The starting design was a 66-residue minibinder against a MipA/OmpV family protein from a Myxococcales bacterium, with two helices lying across the target's strands. The structures were modeled, so every effect on binding described here is a prediction rather than a measurement.

Target sequence: MLAGAALALLTSSVAEARTPLPTVEVVPSPRRVRLIDTRGPIQFGWGWSNHYRAPVYQMSFEAQTSFVALSNTTWLHLSLGESAVISAVRPPGEETTPGFLGLDLGLGLSRYAPRGPAFVVGASSGPRWSTDRDDLRPNGVGVVGKAELYPFYRTVTELVHDDRNWLRRYLLSGMNVWVSARWDWVGPQQANTYAAGVGLDVGRSIMLPVLMAVDRRR

Starting binder: SEEIKKAKKEMYDFKLRFAKKIMKKIKELKEDGDDDDEDKKAKISLLKLILFMISMNLIALAIFLS

Predicted starting complex, target first:
């Protein structure tokens, strides 16, 4: 039931977009297996902003689609992400905490070996929207560099064909730690933000085991 | 603490307001009456993708806040 409702919502959106699919949008059918490994990490972290002179919280969702194999262990990927940065400190007299939301399109490299860790690096850029405006027109642009480590990474194909302790394995395969550096020009401001945190690929760690459980439970 | 919970809630509220503006824009584009405009169809598809990405984040953040 949960997989069916989620699938119906996602299928409707994907069918109209015809864009590269993130991992969380894997079609729940044993007859159709995606050939390109895709990641959809949700990430949370903490950092420091030189502009706000304050700690910040950073949260993101990013779809990463590997599309060119450069070697047996290295892939070029395309990324599309949404992120938000908000100051941990509200200045006195302000009604809202300073921050911004951004969308980023980029490229990166993914490196992994079977049963080994995966290393992901990438760079992306795109428009920004500050929290103090109520407008869909962007008032900024930025650039993000990010590095991610997945200590227990497994591809979707490896996960589908491995029956042992699959629930724990799915969760572990999507767990990651990350660091980022970003340069953002939002309104009259220029901000440098350095952050680090943890994340989870919801496609392989949450959606895939749900879809597989629905297919296999009696 | 309380300061961490407050910042997380402000992040959630900001993303929710942005998602609502996206839904409003999609509704406005659909009501424009030009059904065969390929630029409009592309804008609606892009806005739906962005809304999906933000919605996944909102669900995760709601769980994280609890």
């Amino acid at each position: 039931m949960l997989a069916g409702a989620a699938l119906a919502l996602l299928t409707s959106s994907v069918a109209e977009a015809r864009t590269p699919l993130p991992t969380v949008e894997v079609v729940p059918s044993p007859r159709r297996v995606r050939l390109i490994d895709t990641r959809g990490p949700i990430q949370f972290g903490w950092g420091w902003s030189n502009h706000y002179r304050a700690p910040v919280y950073q949260m993101s969702f990013e779809a990463q689609t590997s599309f060119v194999a450069l070697s047996n262990t290295t892939w070029l990927h395309l990324s599309l992400g949404e992120s938000a940065v908000i100051s941990a400190v509200r200045p006195p007299g302000e009604e809202t905490t300073p921050g911004f939301l951004g969308l980023d399109l980029g490229l990166g490299l993914s490196r992994y070996a079977p049963r080994g860790p995966a290393f992901v690096v990438g760079a992306s850029s795109g428009p920004r929207w500050s929290t103090d405006r109520d407008d869909l027109r962007p008032n900024g642009v930025g650039v993000v560099g990010k590095a991610e480590l997945y200590p227990f990474y497994r591809t979707v194909t490896e996960l589908v064909h491995d029956d042992r302790n699959w629930l724990r394995r799915y969760l572990l395969s999507g767990m990651n730690v990350w660091v980022s550096a970003r340069w953002d020009w939002v309104g009259p401001q220029q901000a440098n933000t350095y952050a680090a945190g943890v994340g989870l690929d919801v496609g392989r760690s949450i959606m895939l085991p749900v879809l597989m459980a629905v297919d296999r439970r009696r | 603490s309380e300061e961490i919970k407050k910042a997380k809630k402000e992040m959630y509220d900001f993303k929710l307001r942005f998602a609502k503006k996206i839904m409003k824009k999609i509704k406005e584009l659909k009501e424009d009456g030009d059904d065969d405009d390929e630029d409009k169809k592309a804008k609606i598809s892009l806005l739906k993708l962005i809304l999906f990405m933000i919605s996944m984040n909102l669900i995760a953040l709601a769980i994280f806040l609890s």

On the binder's first helix, M11, F14 and F18 covered a largely hydrophobic stretch that included target A84, I86, L101 and W129, while E10, K15 and K21 formed salt bridges. The second helix placed M53 against target F61 and L80, and N57 hydrogen-bonded to target E82. Each candidate was compared with the template, the best design up to that point.

## Candidate 1

K21V replaced a lysine that paired with target D134, and N57Y replaced the asparagine bonded to target E82. The candidate ranked lower. It had no reliable pose, so the loss of those polar interactions is only a possible explanation.

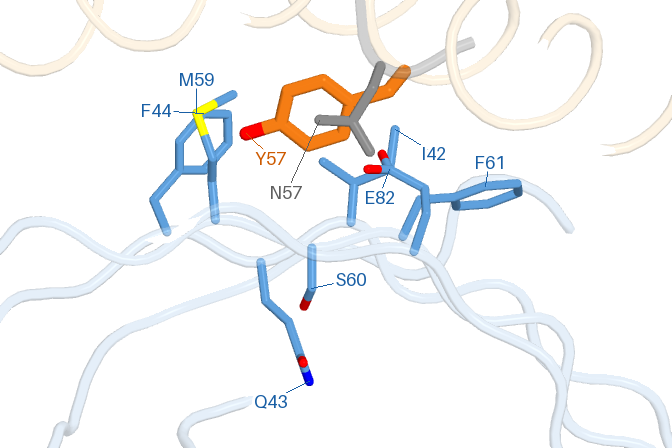
N57Y near target M59, F61 and E82, with the old side chain gray, the new one orange and target residues blue. Throughout, dashed lines are the polar contacts of just the one model drawn; the text counts only contacts that most of the models share.

## Candidate 2

F14Y, K21R and I50P altered residues touching target L101, D134 and L103, respectively. The ranking hardly moved, and the template stayed. Proline usually disrupts a helix, but the pose was too uncertain to show how it was accommodated.

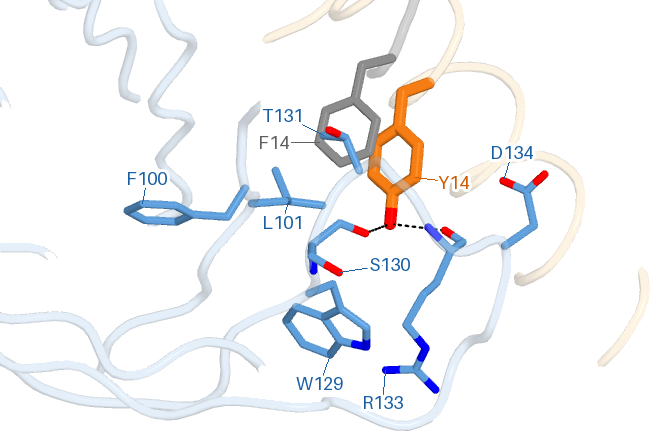
F14Y near target L101, S130 and T131.

## Candidate 3

F18W enlarged the ring resting on target L101, W129 and L136, while D39E and K43H changed positions with no consistent target contact. This candidate ranked far higher and became the template. W18 kept the same neighbors, and binder F14 gained target A84 and I86, although K21 lost its salt bridge. The broader indole plausibly filled this hydrophobic patch better, but its contribution was not isolated.

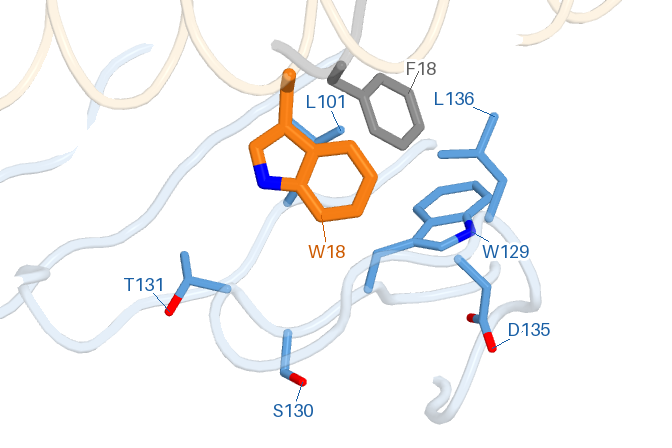
F18W beside target L101, W129 and L136.

## Candidate 4

W18M removed that indole, M53A shortened a side chain on target F61 and L80, and M56D put a charge where methionine had touched target F61 and V202. The result ranked far lower, with no dependable pose. Stripping nonpolar surface from both helices was the likely cost.

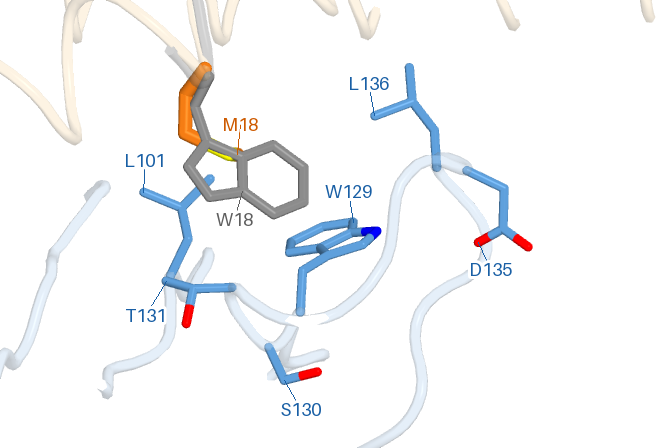
W18M overlaid on the template's pose, near target L101, W129 and L136.

## Candidate 5

F14W enlarged a ring on target A84 and I86, I54N replaced a residue on target E82 and L101, and N57M changed the hydrogen-bond partner of target E82. The combination ranked lower. W14 bonded to the backbone of target T97 and M57 reached target I42, F44 and F61, but N54 only grazed its neighbors. The added contacts may not have repaid the lost packing at 54 and the lost hydrogen bond at 57.

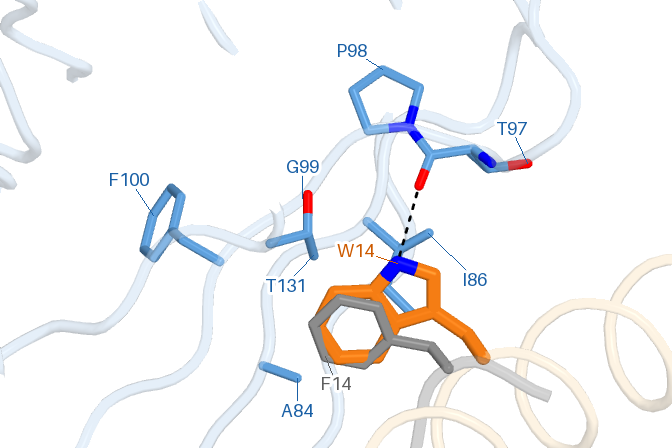
F14W among target A84, I86, T97 and F100.

## Candidate 6

E10M replaced a glutamate that formed a salt bridge with target R90 and a hydrogen bond with target T97, and I63A trimmed a residue with no lasting target contact. The pair ranked higher and was carried forward. M10 lay against target Y57, A88 and T97, and binder K21 gained a bond to the backbone of target T131. Exposed salt bridges compete with water, so nonpolar packing may have been worth more here.

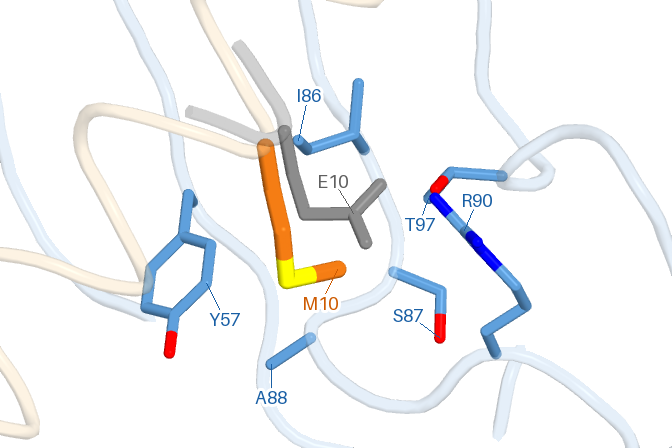
E10M near target Y57, A88, R90 and T97.

## Candidate 7

W18L shrank the residue on target L101, W129 and L136, and N57R replaced the asparagine at target M59 and E82. This candidate ranked far below the template and had no trustworthy pose. Leucine presumably covered less of the patch, and arginine may have been too long for its site despite complementing the glutamate's charge.

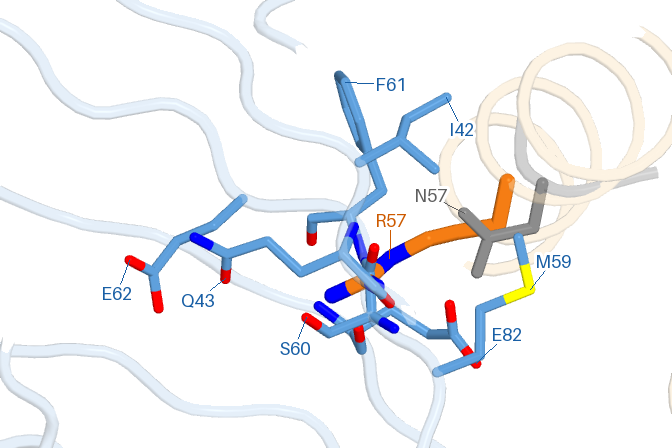
N57R overlaid on the template's pose, near target M59, F61 and E82.

## Candidate 8

A7M lengthened a small residue against target F44 and Y57, and K25R changed a lysine on target L136. A lower ranking followed. M7 traded target F44 for W46, R25 kept its neighbor, and binder K15 and K21 lost hydrogen bonds to the target backbone. Extra bulk at 7 may have nudged the first helix.

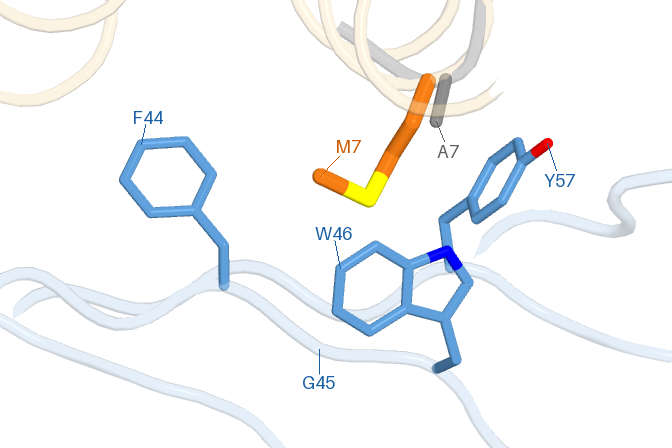
A7M beside target F44, W46 and Y57.

## Candidate 9

K21Q replaced the lysine bonded to the backbone of target T131, and I50L changed a residue on target L103 and W129. The candidate ranked level with the template and was not kept. Q21 touched target D132, while L50 retained both neighbors, suggesting that either isomer suited this spot.

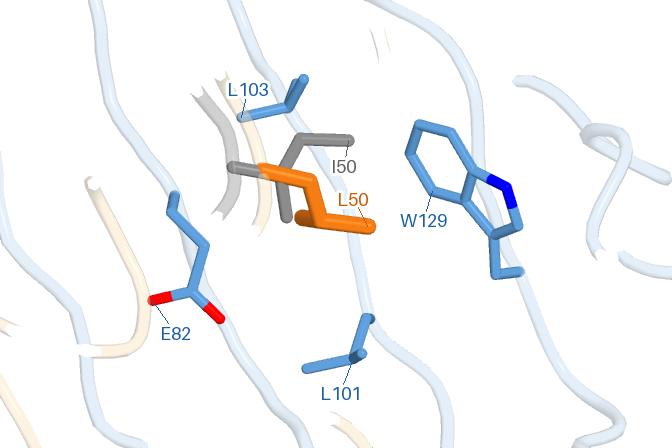
I50L near target L103 and W129.

## Candidate 10

K15R changed a lysine that packed against target M59, bonded to its backbone and paired with target E82. R17K changed an arginine on target T96. Although both preserved charge, the candidate ranked far lower. R15 kept only the salt bridge, and K17 left target T96 to brush D134. The lost contacts probably mattered, showing that equal charge need not mean equal fit.

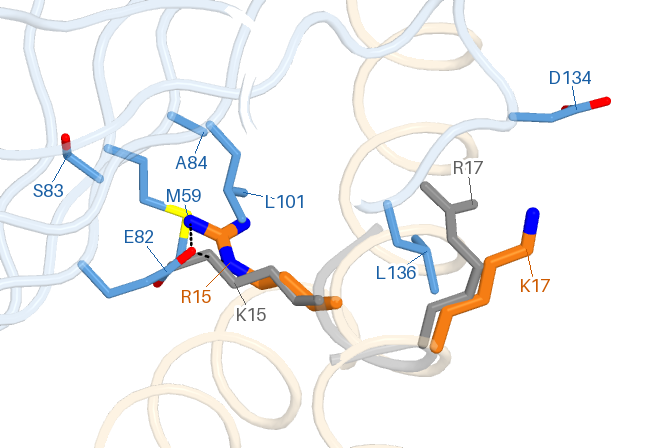
K15R and R17K near target M59, E82 and D134, with the old binder overlaid on the new pose.

## Candidate 11

W18F restored the smaller ring at target L101 and W129, M53F put a ring at target F61 and L80, and N57G removed the side chain bonded to target E82. The design ranked much lower, and its pose shifted. F18 lost target S130, G57 scarcely reached target E82, and F53 added target A63. Reduced coverage at 18 and 57 was a plausible cause, along with glycine's tendency to loosen helices.

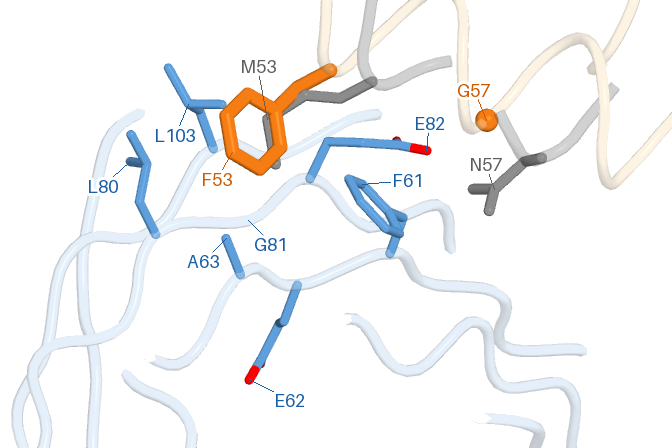
M53F and N57G near target F61, L80 and E82.

## Candidate 12

A7V enlarged the residue on target F44 and Y57, K8H replaced a lysine that grazed target F44, and I54L altered a residue on target E82 and L101. These mutations ranked far lower together. V7 kept its neighbors and H8 packed against target F44, but L54 lost target L101, and binder K15 and K21 lost their bonds to the target backbone. Crowding near position 7 or a poorer fit at 54 could explain the drop.

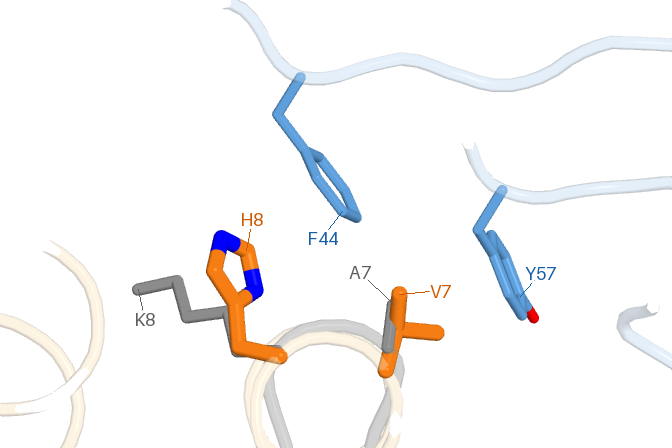
A7V and K8H against target F44 and Y57.

## Candidate 13

K48M changed a residue with no regular target contact, while M53Y and N57F placed rings where the old residues had met target F61, M59 and E82. The candidate ranked far lower and yielded no credible pose. Two rings a helical turn apart may have crowded the site, and phenylalanine could not hydrogen-bond to the glutamate.

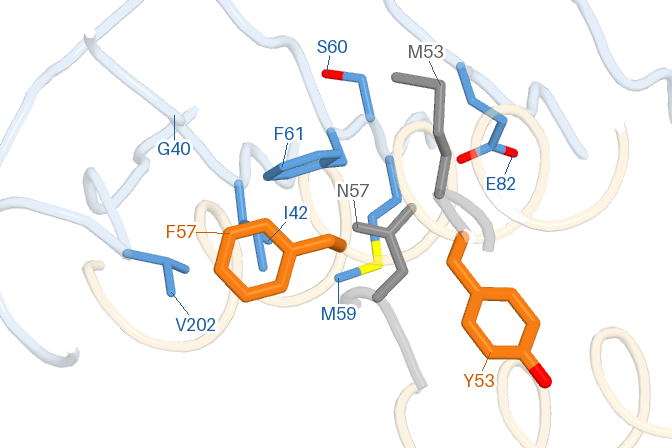
M53Y and N57F overlaid on the template's pose, near target M59, F61 and E82.

## Candidate 14

R17F replaced the arginine on target T96, K21R replaced the lysine bonded to target T131, and A62K changed a position without stable target contact. The ranking was essentially unchanged, so the template remained. F17 touched target T96 and T131, while R21 bonded to the backbone of target R133, paired with D134 and touched L136. Why these contacts brought no gain was unclear.

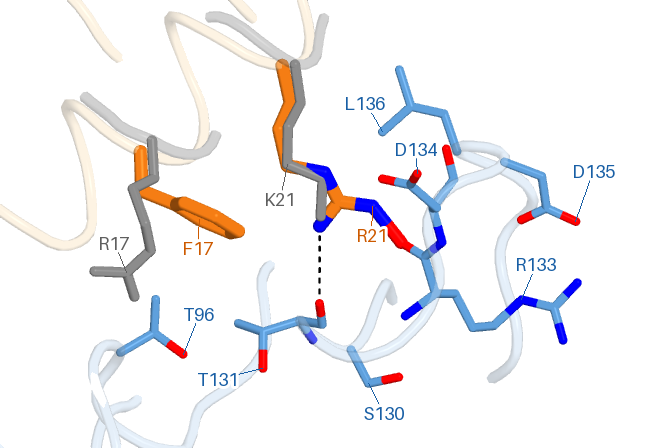
K21R and R17F near target T96, R133, D134 and L136.

## Candidate 15

K21F removed the bond to target T131, F52W enlarged a ring on target A3, and M53K introduced a charge against target F61 and L80. This set ranked far lower, without a reliable pose. Burying lysine among nonpolar side chains was a likely penalty, though the other mutations could have contributed.

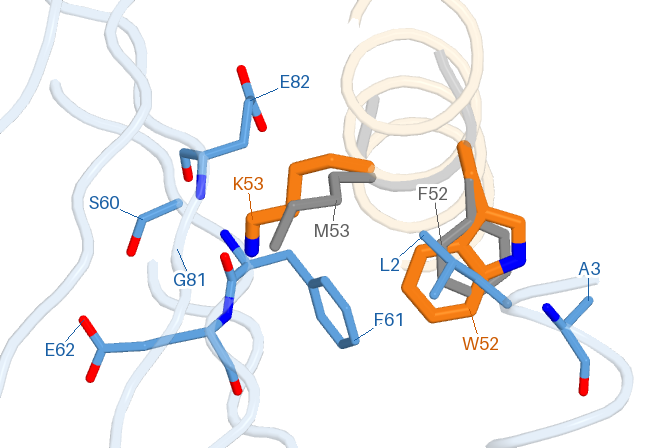
M53K and F52W overlaid on the template's pose, near target L2, A3, F61 and E82.

## Candidate 16

K8A shortened the lysine that grazed target F44, alongside R17F and K21R at the residues touching target T96 and T131. The candidate ranked higher and became the template. A8 still only skimmed target F44, F17 lay on target E95 and T96, and R21 bonded to the backbone of target R133 and touched L136. Comparison with candidate 14 suggests that alanine at 8, alanine at 62, or both made the difference, although the contacts did not show why.

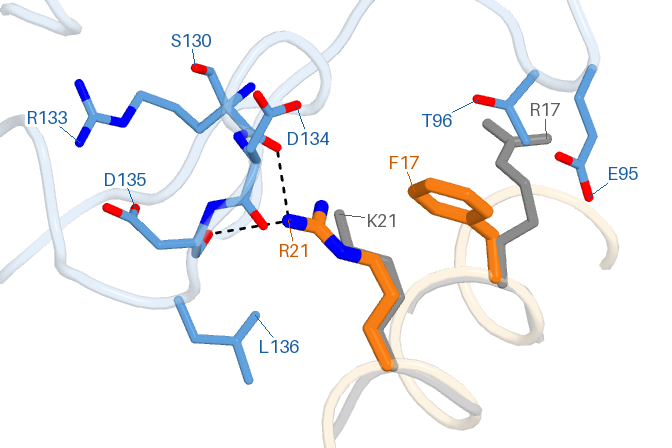
K21R and R17F near target E95, T96, R133 and L136.

## Candidate 17

K15Y replaced the lysine at target M59 and E82, M23E changed a residue with no persistent target contact, and M53F altered the one on target F61 and L80. The candidate ranked about even and was not adopted. Y15 hydrogen-bonded to target E82 and packed on M59, A84 and L101, perhaps offsetting the lost salt bridge. F53 added target L103, so this ring alone was unlikely to explain candidate 11.

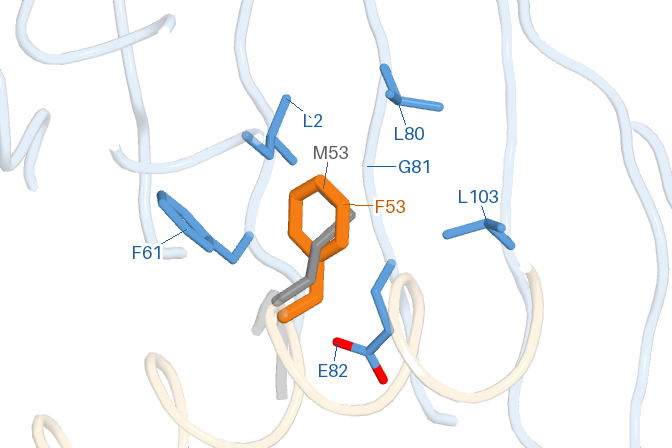
M53F among target F61, L80, E82 and L103.

## Candidate 18

K25E reversed a charge beside target L136, F52T removed a ring from target L2 and A3, and L61G removed a side chain from target M59. The result ranked lower. E25 still touched target L136, but T52 only brushed target A3, G61 lost steady contact, and binder N57 lost its bond to target E82. Thinner packing along the second helix was the likely reason.

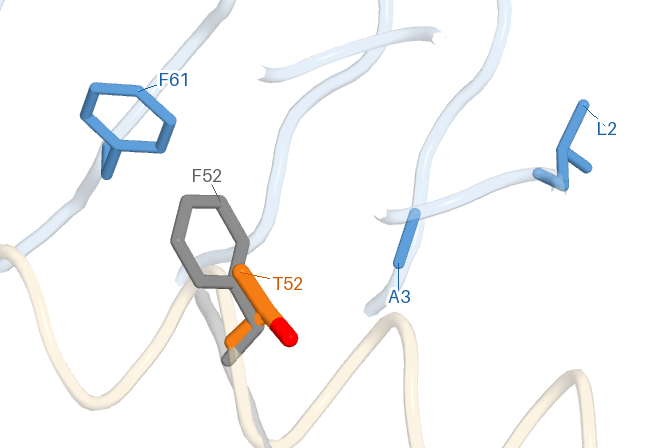
F52T near target L2, A3 and F61.

## What the predictions favor

Candidate 16 was the best design overall, ranking far higher than the start with a confidently predicted interface. It carried K8A, E10M, R17F, F18W, K21R, D39E, K43H and I63A.

Final binder: SEEIKKAAKMMYDFKLFWAKRIMKKIKELKEDGDDDDEEKKAHISLLKLILFMISMNLIALAAFLS

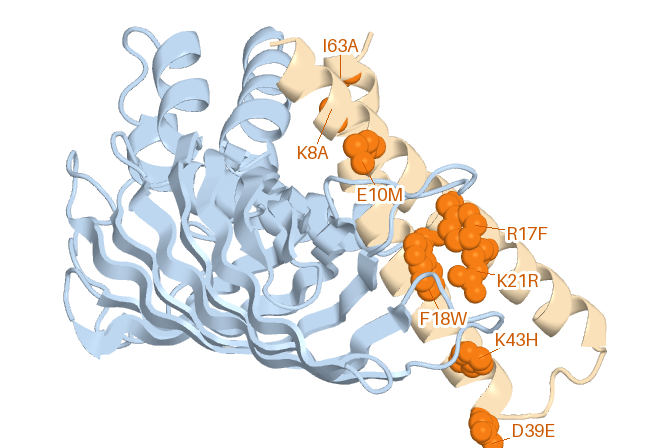
The final complex, with the target pale blue, the binder pale orange and side chains that differ from the start as orange spheres.

Because mutations came in groups, preferences at single positions remain inferences. On the binder's first helix, the predictions favor tryptophan at 18 over target L101, W129 and L136, phenylalanine at 14, methionines at 10 and 11, and small residues at 7 and 8. Position 15 suits lysine or tyrosine, which both reached target M59 and E82, while 21 accepts several long polar residues.

On the second helix, they favor nonpolar side chains at 50, 52, 54, 56 and 61, methionine or phenylalanine at 53, and asparagine at 57 to hydrogen-bond with target E82. The changes to avoid are shrinking W18, enlarging A7, putting charge at 53 or 56, and replacing N57, since every candidate that did so ranked lower.